# A nanobody against a transposase domain

The binder covered a strand-and-loop surface of its target, the transposase IS111A/IS1328/IS1533 N-terminal domain-containing protein from a termite gut metagenome. Hydrophobic side chains lay there beside acidic ones, with a helix end nearby.

Target: MKKIIMGMDVSKQSVDVCVIFGDDILLEKQISNTISCIESFLQSFLKKHSFSVSDVLVCAEYTGKYTYPLCPSCRKVGVDLWLEPLRY

Starting nanobody: QVQLQESGGGLVQPGGSLRLSCAASGSSFSRSIVGWYRQAPGKQREPVAISSSTGTAWYAEPVKGRFTISRDNAQNKVYLQMNSLKPEDTAVYYCWLINYRAGIESWGQGTQVTVSS

Predicted starting complex, target first:
Amino acid sequence: MKKIIMGMDVSKQSVDVCVIFGDDILLEKQISNTISCIESFLQSFLKKHSFSVSDVLVCAEYTGKYTYPLCPSCRKVGVDLWLEPLRY
Amino acid sequence: QVQLQESGGGLVQPGGSLRLSCAASGSSFSRSIVGWYRQAPGKQREPVAISSSTGTAWYAEPVKGRFTISRDNAQNKVYLQMNSLKPEDTAVYYCWLINYRAGIESWGQGTQVTVSS
């Protein structure tokens, strides 16, 4: 079971990150919506807290092209990604 | 802010047990993430066990099945039960607390745990 949930609200140019442990917010941060910025955020978070990639699940709504950097970033780092389908 | 005071460290033989306690002063303990980190000589401080405000627990792989974190929100205390101790568990253990919404992060002074024959 994943203990760390990273909710990511993806926009054209930015990603709003909310990291949750259990029911508690661990941090919030806005980063650029690029492969390098998302990868750097994930790597620095894991290093700071010494969590393994297996502890983390990244969650975001599937928005097509704006989610484009998220998939390869998560794959490169090795964290699981869940893309929730849009209902519209 | 929040002050943290650890107790319960000491010298124990391999295979033994210790129970660490951490008392928190101040408000917001019940809404905080709390936990235990440790630092062995010459190594970086690393997390050992962390508890969410509602008791969801995370454990580092080397301690899974041997250590148990628990919390008492009414008394503002967090505990670490350490069983089947190994020489590799020798370290200074630090109580840690974070409350993101309140902007609080606090560390205790540390308590020494030594596992040696």
């Amino acid at each position: 079971m994943k203990k760390i949930i990273m909710g990511m609200d993806v926009s054209k140019q930015s990603v709003d990150v909310c990291v949750i442990f259990g029911d508690d917010i661990l941090l919030e941060k806005q980063i650029s919506n690029t492969i390098s910025c998302i990868e750097s955020f994930l790597q620095s978070f894991l290093k700071k807290h010494s969590f393994s990639v297996s502890d983390v699940l990244v969650c975001a709504e599937y928005t097509g092209k704006y989610t484009y950097p998220l998939c390869p970033s998560c794959r490169k780092v090795g964290v699981d990604l869940w893309l929730e389908p849009l209902r519209y | 802010q929040v002050q943290l005071q650890e107790s319960g460290g000491g010298l124990v033989q391999p295979g033994g047990s210790l129970r660490l306690s951490c008392a928190a002063s101040g408000s917001s303990f019940s809404r905080s993430i709390v936990g235990w980190y440790r630092q062995a000589p010459g190594k970086q401080r690393e997390p050992v066990a962390i508890s969410s405000s509602t008791g969801t627990a995370w454990y580092a792989e080397p301690v899974k099945g041997r250590f148990t974190i628990s919390r008492d929100n009414a008394q503002n205390k967090v505990y670490l039960q350490m069983n089947s101790l190994k020489p590799e568990d020798t370290a200074v253990y630090y109580c840690w607390l974070i409350n993101y919404r309140a902007g609080i992060e606090s560390w205790g002074q540390g308590t020494q745990v030594t596992v040696s024959s």

All structures and outcomes here were computed, not measured. Numbering runs sequentially along each chain, without an antibody scheme. Each variant was built on the current lead, initially the starting nanobody, and compared with it. Substitutions always refer to the binder.

## I33->V and Y100->E

In CDR1, I33 packed against target F21, D24 and L26. In CDR3, Y100 lay along target I25, L27 and E28, hydrogen-bonding to E28. The variant was predicted to bind less tightly. V33 kept its partners, but E100 only grazed I25, and binder T56 lost target G22. Replacing a ring with an acid near E28 probably hurt, though neither substitution was tested alone.

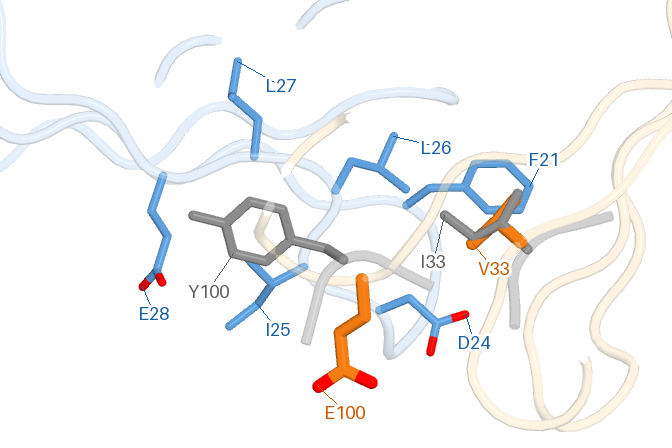
I33->V and Y100->E near target F21, L26 and E28, with old side chains gray, new ones orange and target residues blue. The close-ups each come from a single predicted structure, whose polar contacts are dashed; the text follows the consensus of the predictions, so the two can differ.

## S53->N

S53, in CDR2, held target D24 through two hydrogen bonds, one involving backbone. Predicted affinity fell. N53 kept only the backbone bond, and the smaller serine probably suited this spot better.

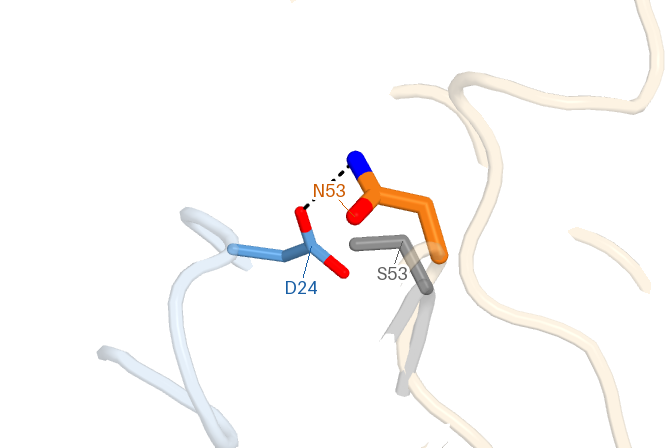
S53->N beside target D24.

## I33->F and I50->M

I33 and CDR2's I50 shared target F21, with I50 also touching F51. With both replaced, the modelled interaction was severely undermined. No reliable pose emerged, so crowding around F21 was only a guess.

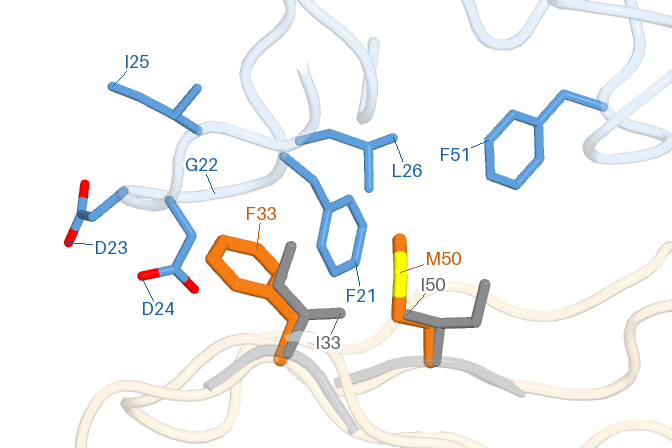
I33->F and I50->M, laid onto the earlier pose, near target F21, L26 and F51.

## R31->G and S52->P

CDR1's R31 brushed target D24, while CDR2's S52 rested on target F21. The variant was expected to bind more weakly. Both contacts survived, but binder T56 lost target G22, and binder A57 lost its backbone hydrogen bond to target K3. Proline's constrained backbone may have distorted CDR2.

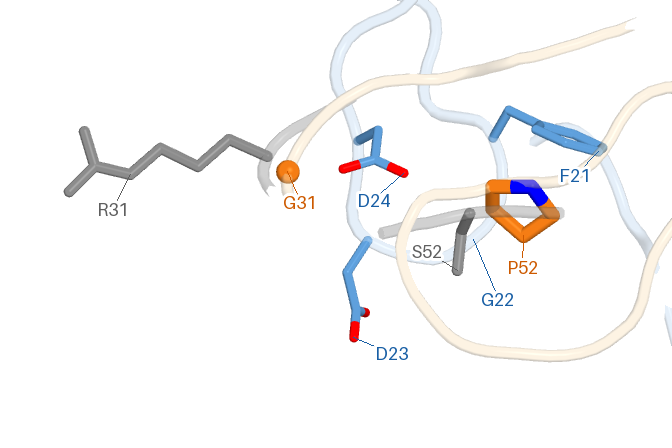
R31->G and S52->P near target F21 and D24.

## R31->N, S52->W and W58->R

Besides R31 and S52, this variant changed CDR2's W58, which packed against target K3, F21 and F51 and hydrogen-bonded to D55. Computed affinity dropped sharply. Without a trustworthy pose, bulk at 52 and positive charge near K3 remained only suspects.

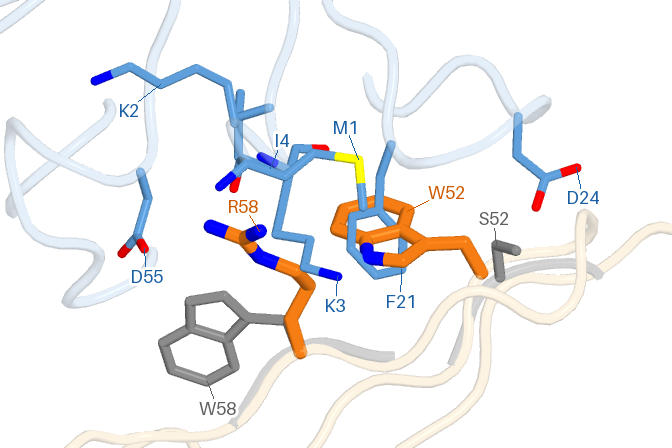
S52->W and W58->R, laid onto the earlier pose, near target K3, F21 and D55.

## S51->D and S53->D

In CDR2, S51 skimmed target F21, and S53 bonded to target D24. These substitutions greatly weakened the predicted interaction. The binder could not be placed with confidence, but repulsion between the added acids and D24 was plausible.

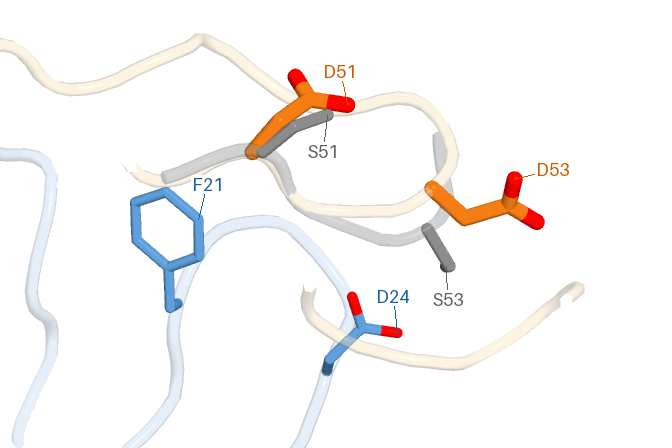
S51->D and S53->D, laid onto the earlier pose, near target F21 and D24.

## I50->W and A57->T

I50 touched target F21 and F51, and A57 made a backbone hydrogen bond to target K3. The variant was predicted to bind more tightly and became the current lead. T57 preserved that bond, while W50 additionally reached target L26 and H49. The broad indole probably covered the hydrophobic patch more fully, although threonine's share was not isolated.

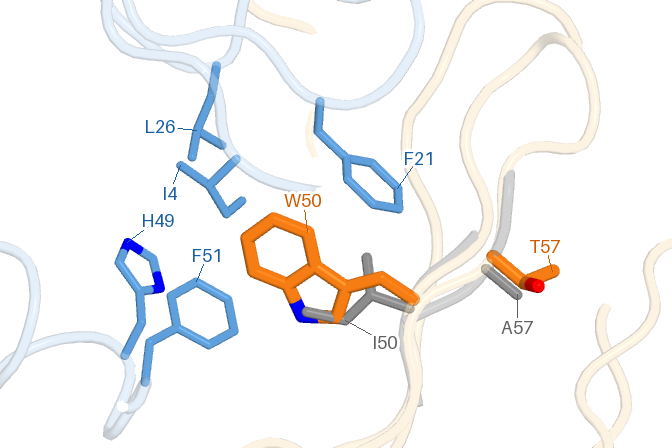
I50->W and A57->T near target F21, L26, H49 and F51.

## I98->F

I98, in CDR3, leaned on target L26. Predicted affinity improved, and the substitution was carried forward. F98 still touched only L26, so the list of partners did not explain the gain.

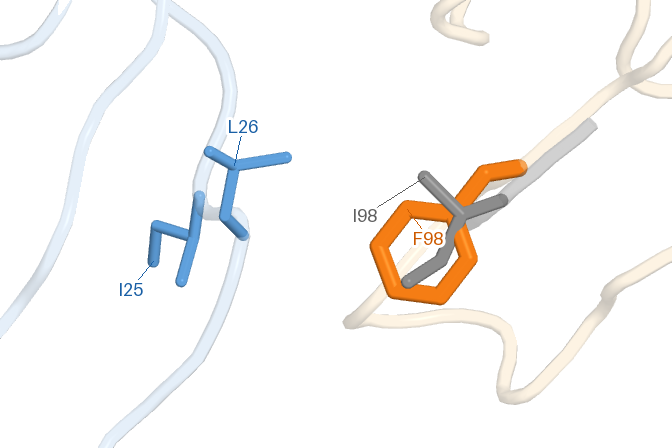
I98->F beside target I25 and L26.

## I33->R and S52->A

I33 and S52 both contacted target F21, with I33 also reaching D24 and L26. Once they were replaced, the modelled interaction was badly compromised. No dependable pose remained. A long, charged arginine may have fitted poorly between F21 and L26.

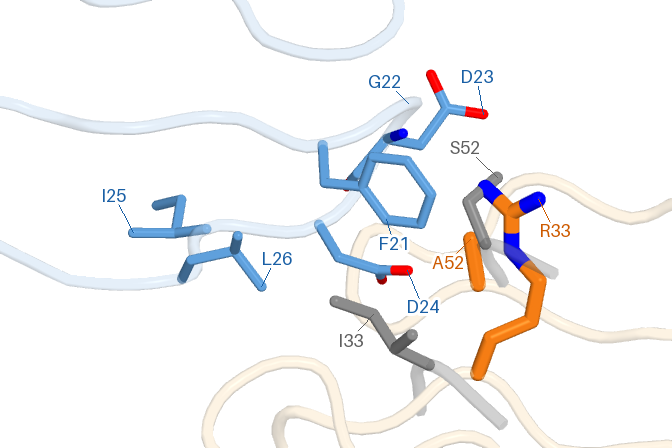
I33->R and S52->A near target F21, D24 and L26.

## T57->K, W58->D and Y100->A

T57 bonded to target K3, W58 spanned target K3, F21, F51 and D55, and Y100 covered target I25 through E28. The variant was expected to bind far less tightly. K57 kept the backbone bond. D58 gained a salt bridge to K3 and a hydrogen bond to target S50, but sat near the like-charged D55. A100 retained only I25, which binder R101 now also touched. Repulsion and lost strand coverage probably outweighed the additions.

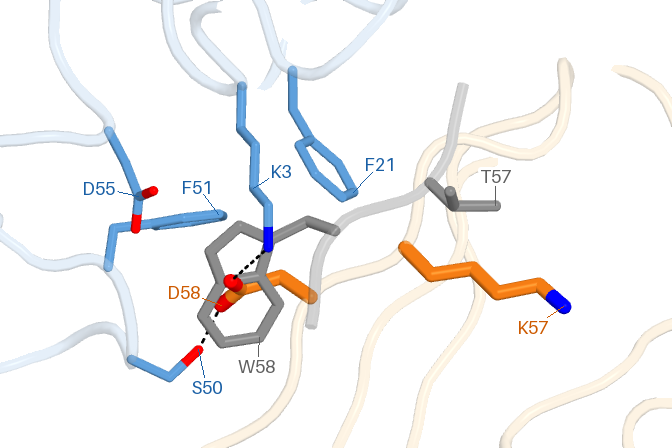
T57->K and W58->D near target K3, S50 and D55.

## W58->H, F98->S and Y100->H

W58 sat against target K3, F21, F51 and D55, F98 against L26, and Y100 along I25 through E28. Computed affinity rose, and all three substitutions entered the current lead.

H58 kept F21 and F51, gave up K3 and D55, and hydrogen-bonded to the backbone of target H49. H100 preserved all of tyrosine's contacts, while S98 made no lasting ones. Elsewhere, binder W96 picked up target L26 and binder T56 reached target K3, though binder P47 left target S50. Histidine's compact, polar ring plausibly suited both sites, but no single substitution could be credited.

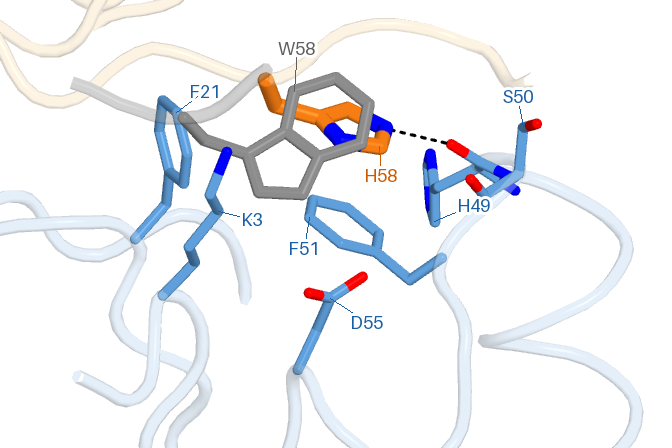
W58->H near target F21, H49 and F51.

## S52->F, S53->G and Y59->F

S52 met target F21, S53 bonded to target D24, and CDR2's Y59 grazed target S50. Together, the substitutions severely undermined the predicted interaction. The binder shifted: F52 touched F21 and D24, but G53 and F59 had no stable partners. Binder I33 lost F21 and D24, and binder T54 lost its hydrogen bond to target D23. New framework contacts with target K47, H49 and S50 apparently could not compensate.

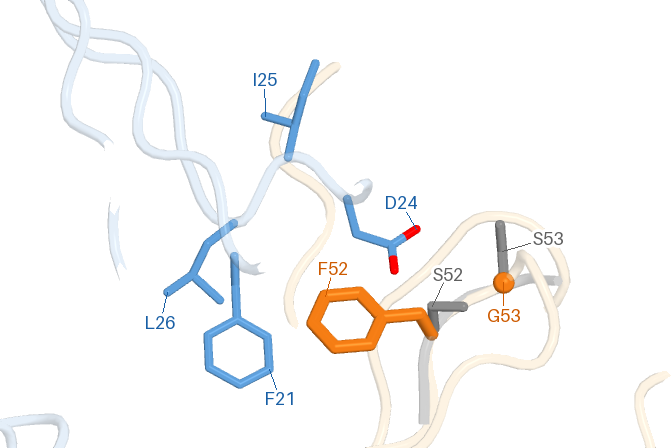
S52->F and S53->G near target F21 and D24, with the old binder laid onto the new pose.

## H58->I

H58 packed against target F21 and F51 and bonded to the H49 backbone. The variant was predicted to bind less tightly. I58 touched target K3, I4, F21, F51 and D55, but could not make that bond. Binder Y37 gained a bond to H49, while T54 lost target D23 and T56 lost target K3. At 58, a hydrogen-bonding ring seemed to matter more than wider contact.

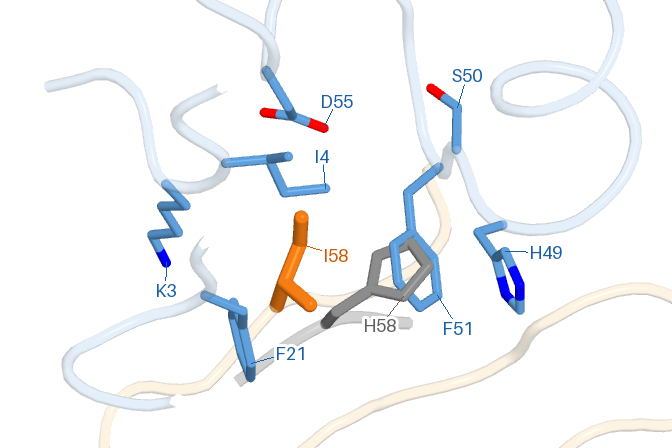
H58->I near target F21, H49, F51 and D55.

## S52->N, T56->I and R101->Y

S52 touched target F21, CDR2's T56 touched K3, F21 and G22, and CDR3's R101 touched I25. Predicted affinity declined. N52 added a hydrogen bond to the F21 backbone and Y101 kept I25, but I56 retained only F21. Binder T54 also lost target D23, and H100 lost target L26. A looser fit against the target loop was a likely cause.

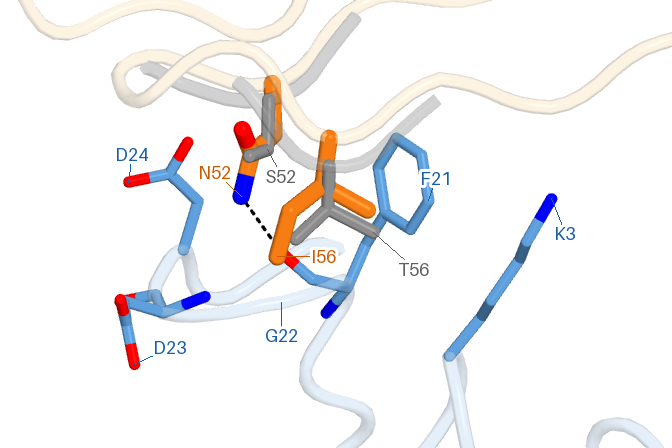
S52->N and T56->I near target K3, F21, G22 and D23.

## I33->Y and T57->Y

I33 lay against target F21, D24 and L26, and T57 bonded to target K3. With two tyrosines installed, the modelled interaction was much weaker. Y33 added target I25 and a hydrogen bond to the D24 backbone, but the pose moved. Y57 lost the K3 bond, binder W50 lost L26, and binder T54 and T56 lost packing. The added bulk may have displaced CDR2.

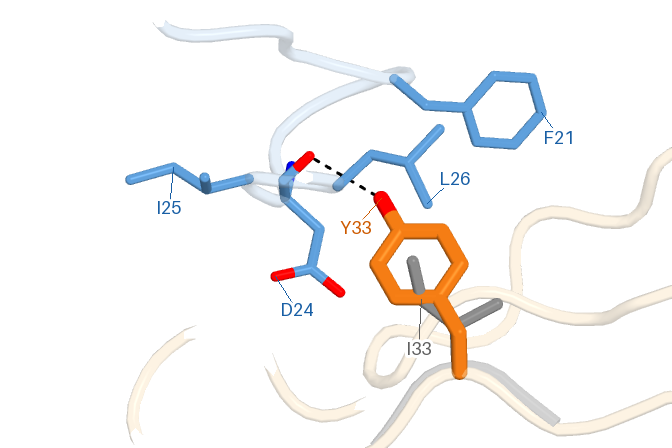
I33->Y near target F21, D24, I25 and L26, with the old binder laid onto the new pose.

## S53->I and T57->I

S53 bonded to target D24 and T57 to target K3. The variant was expected to bind far more weakly. Both backbone bonds persisted, but I53 traded the other D24 bond for packing. A hydrophobic group was probably a poor neighbour for that carboxylate, though I57 may also have contributed.

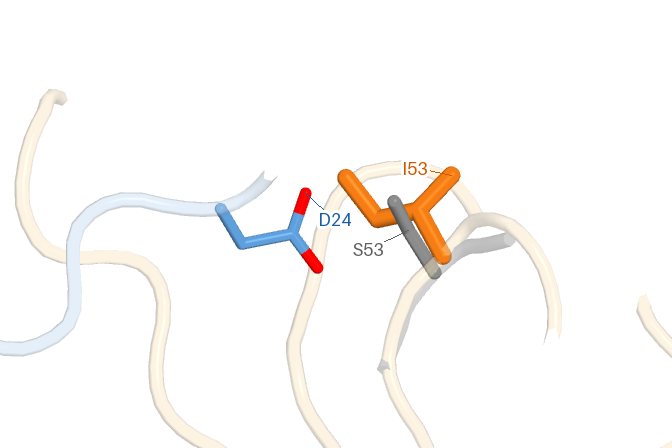
S53->I beside target D24.

## S53->N and H100->N

S53 engaged target D24, while H100 covered target I25 through E28 and hydrogen-bonded to E28. Computed affinity fell steeply. N53 kept both D24 bonds and added packing, but N100 reached only I25 and L26. Losing L27 and E28 probably accounted for part of the drop.

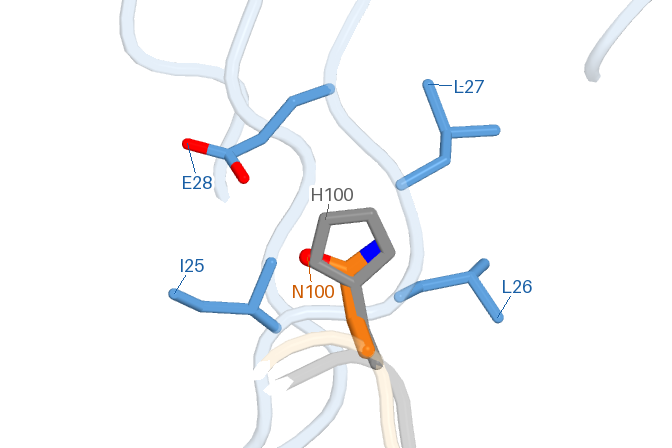
H100->N beside target I25, L26, L27 and E28.

## S53->N in the current lead

S53 again started with two hydrogen bonds to target D24. With this substitution alone, the predicted interaction was weakened. N53 kept both bonds and packed against D24, so the contacts did not explain the loss. The milder decline suggested that H100->N had added to the preceding one.

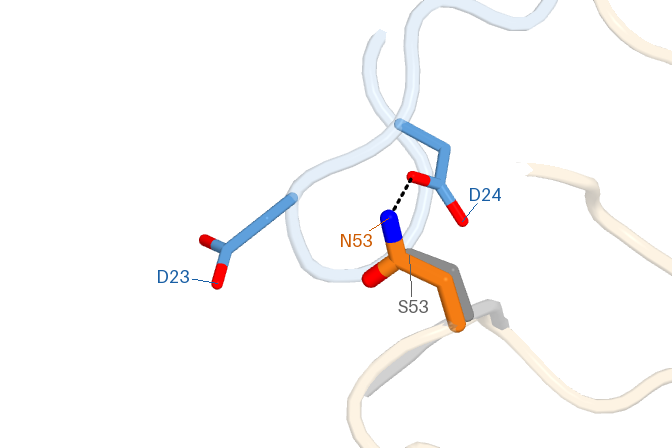
S53->N beside target D23 and D24.

## The final design

The best design carried I50->W, A57->T, W58->H, I98->S (by way of phenylalanine) and Y100->H. It had a confidently modelled interface and was predicted to bind far better than the start.

Final nanobody: QVQLQESGGGLVQPGGSLRLSCAASGSSFSRSIVGWYRQAPGKQREPVAWSSSTGTTHYAEPVKGRFTISRDNAQNKVYLQMNSLKPEDTAVYYCWLSNHRAGIESWGQGTQVTVSS

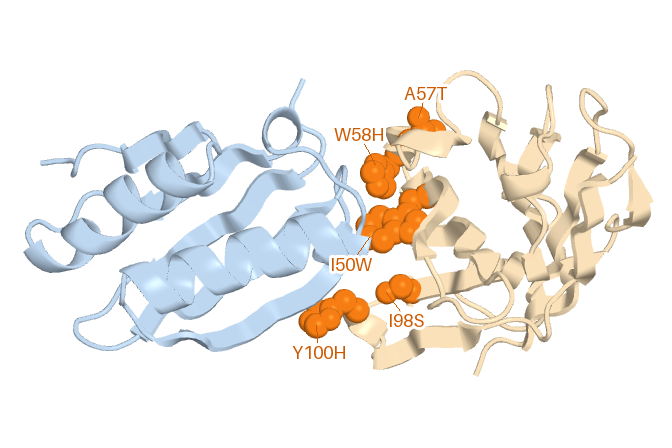
The final complex, with the target pale blue, the binder pale orange and side chains differing from the start as orange spheres.

## What this target wants from a binder

The predictions favored covering target F21, L26 and F51 with a medium hydrophobic side chain at binder position 33 and a broad aromatic at 50, with W96 also meeting L26. They favored hydrogen-bonding rings at 58 and 100: histidine reached the target H49 backbone from the first and target E28 from the second. Position 98 needed no direct contact in the final design.

Along the target loop, the predictions favored small polar residues: binder S52 against F21, S53 bonding to D24, T54 bonding to D23, and T56 and T57 beside K3. Serine at 53 was preferred even to asparagine.

They disfavored acids near target D24, E28 or D55, bulky replacements at 33 or 52, and loss of the ring at 58 or 100. Most of that evidence came from combined substitutions, so the individual preferences remained inferences.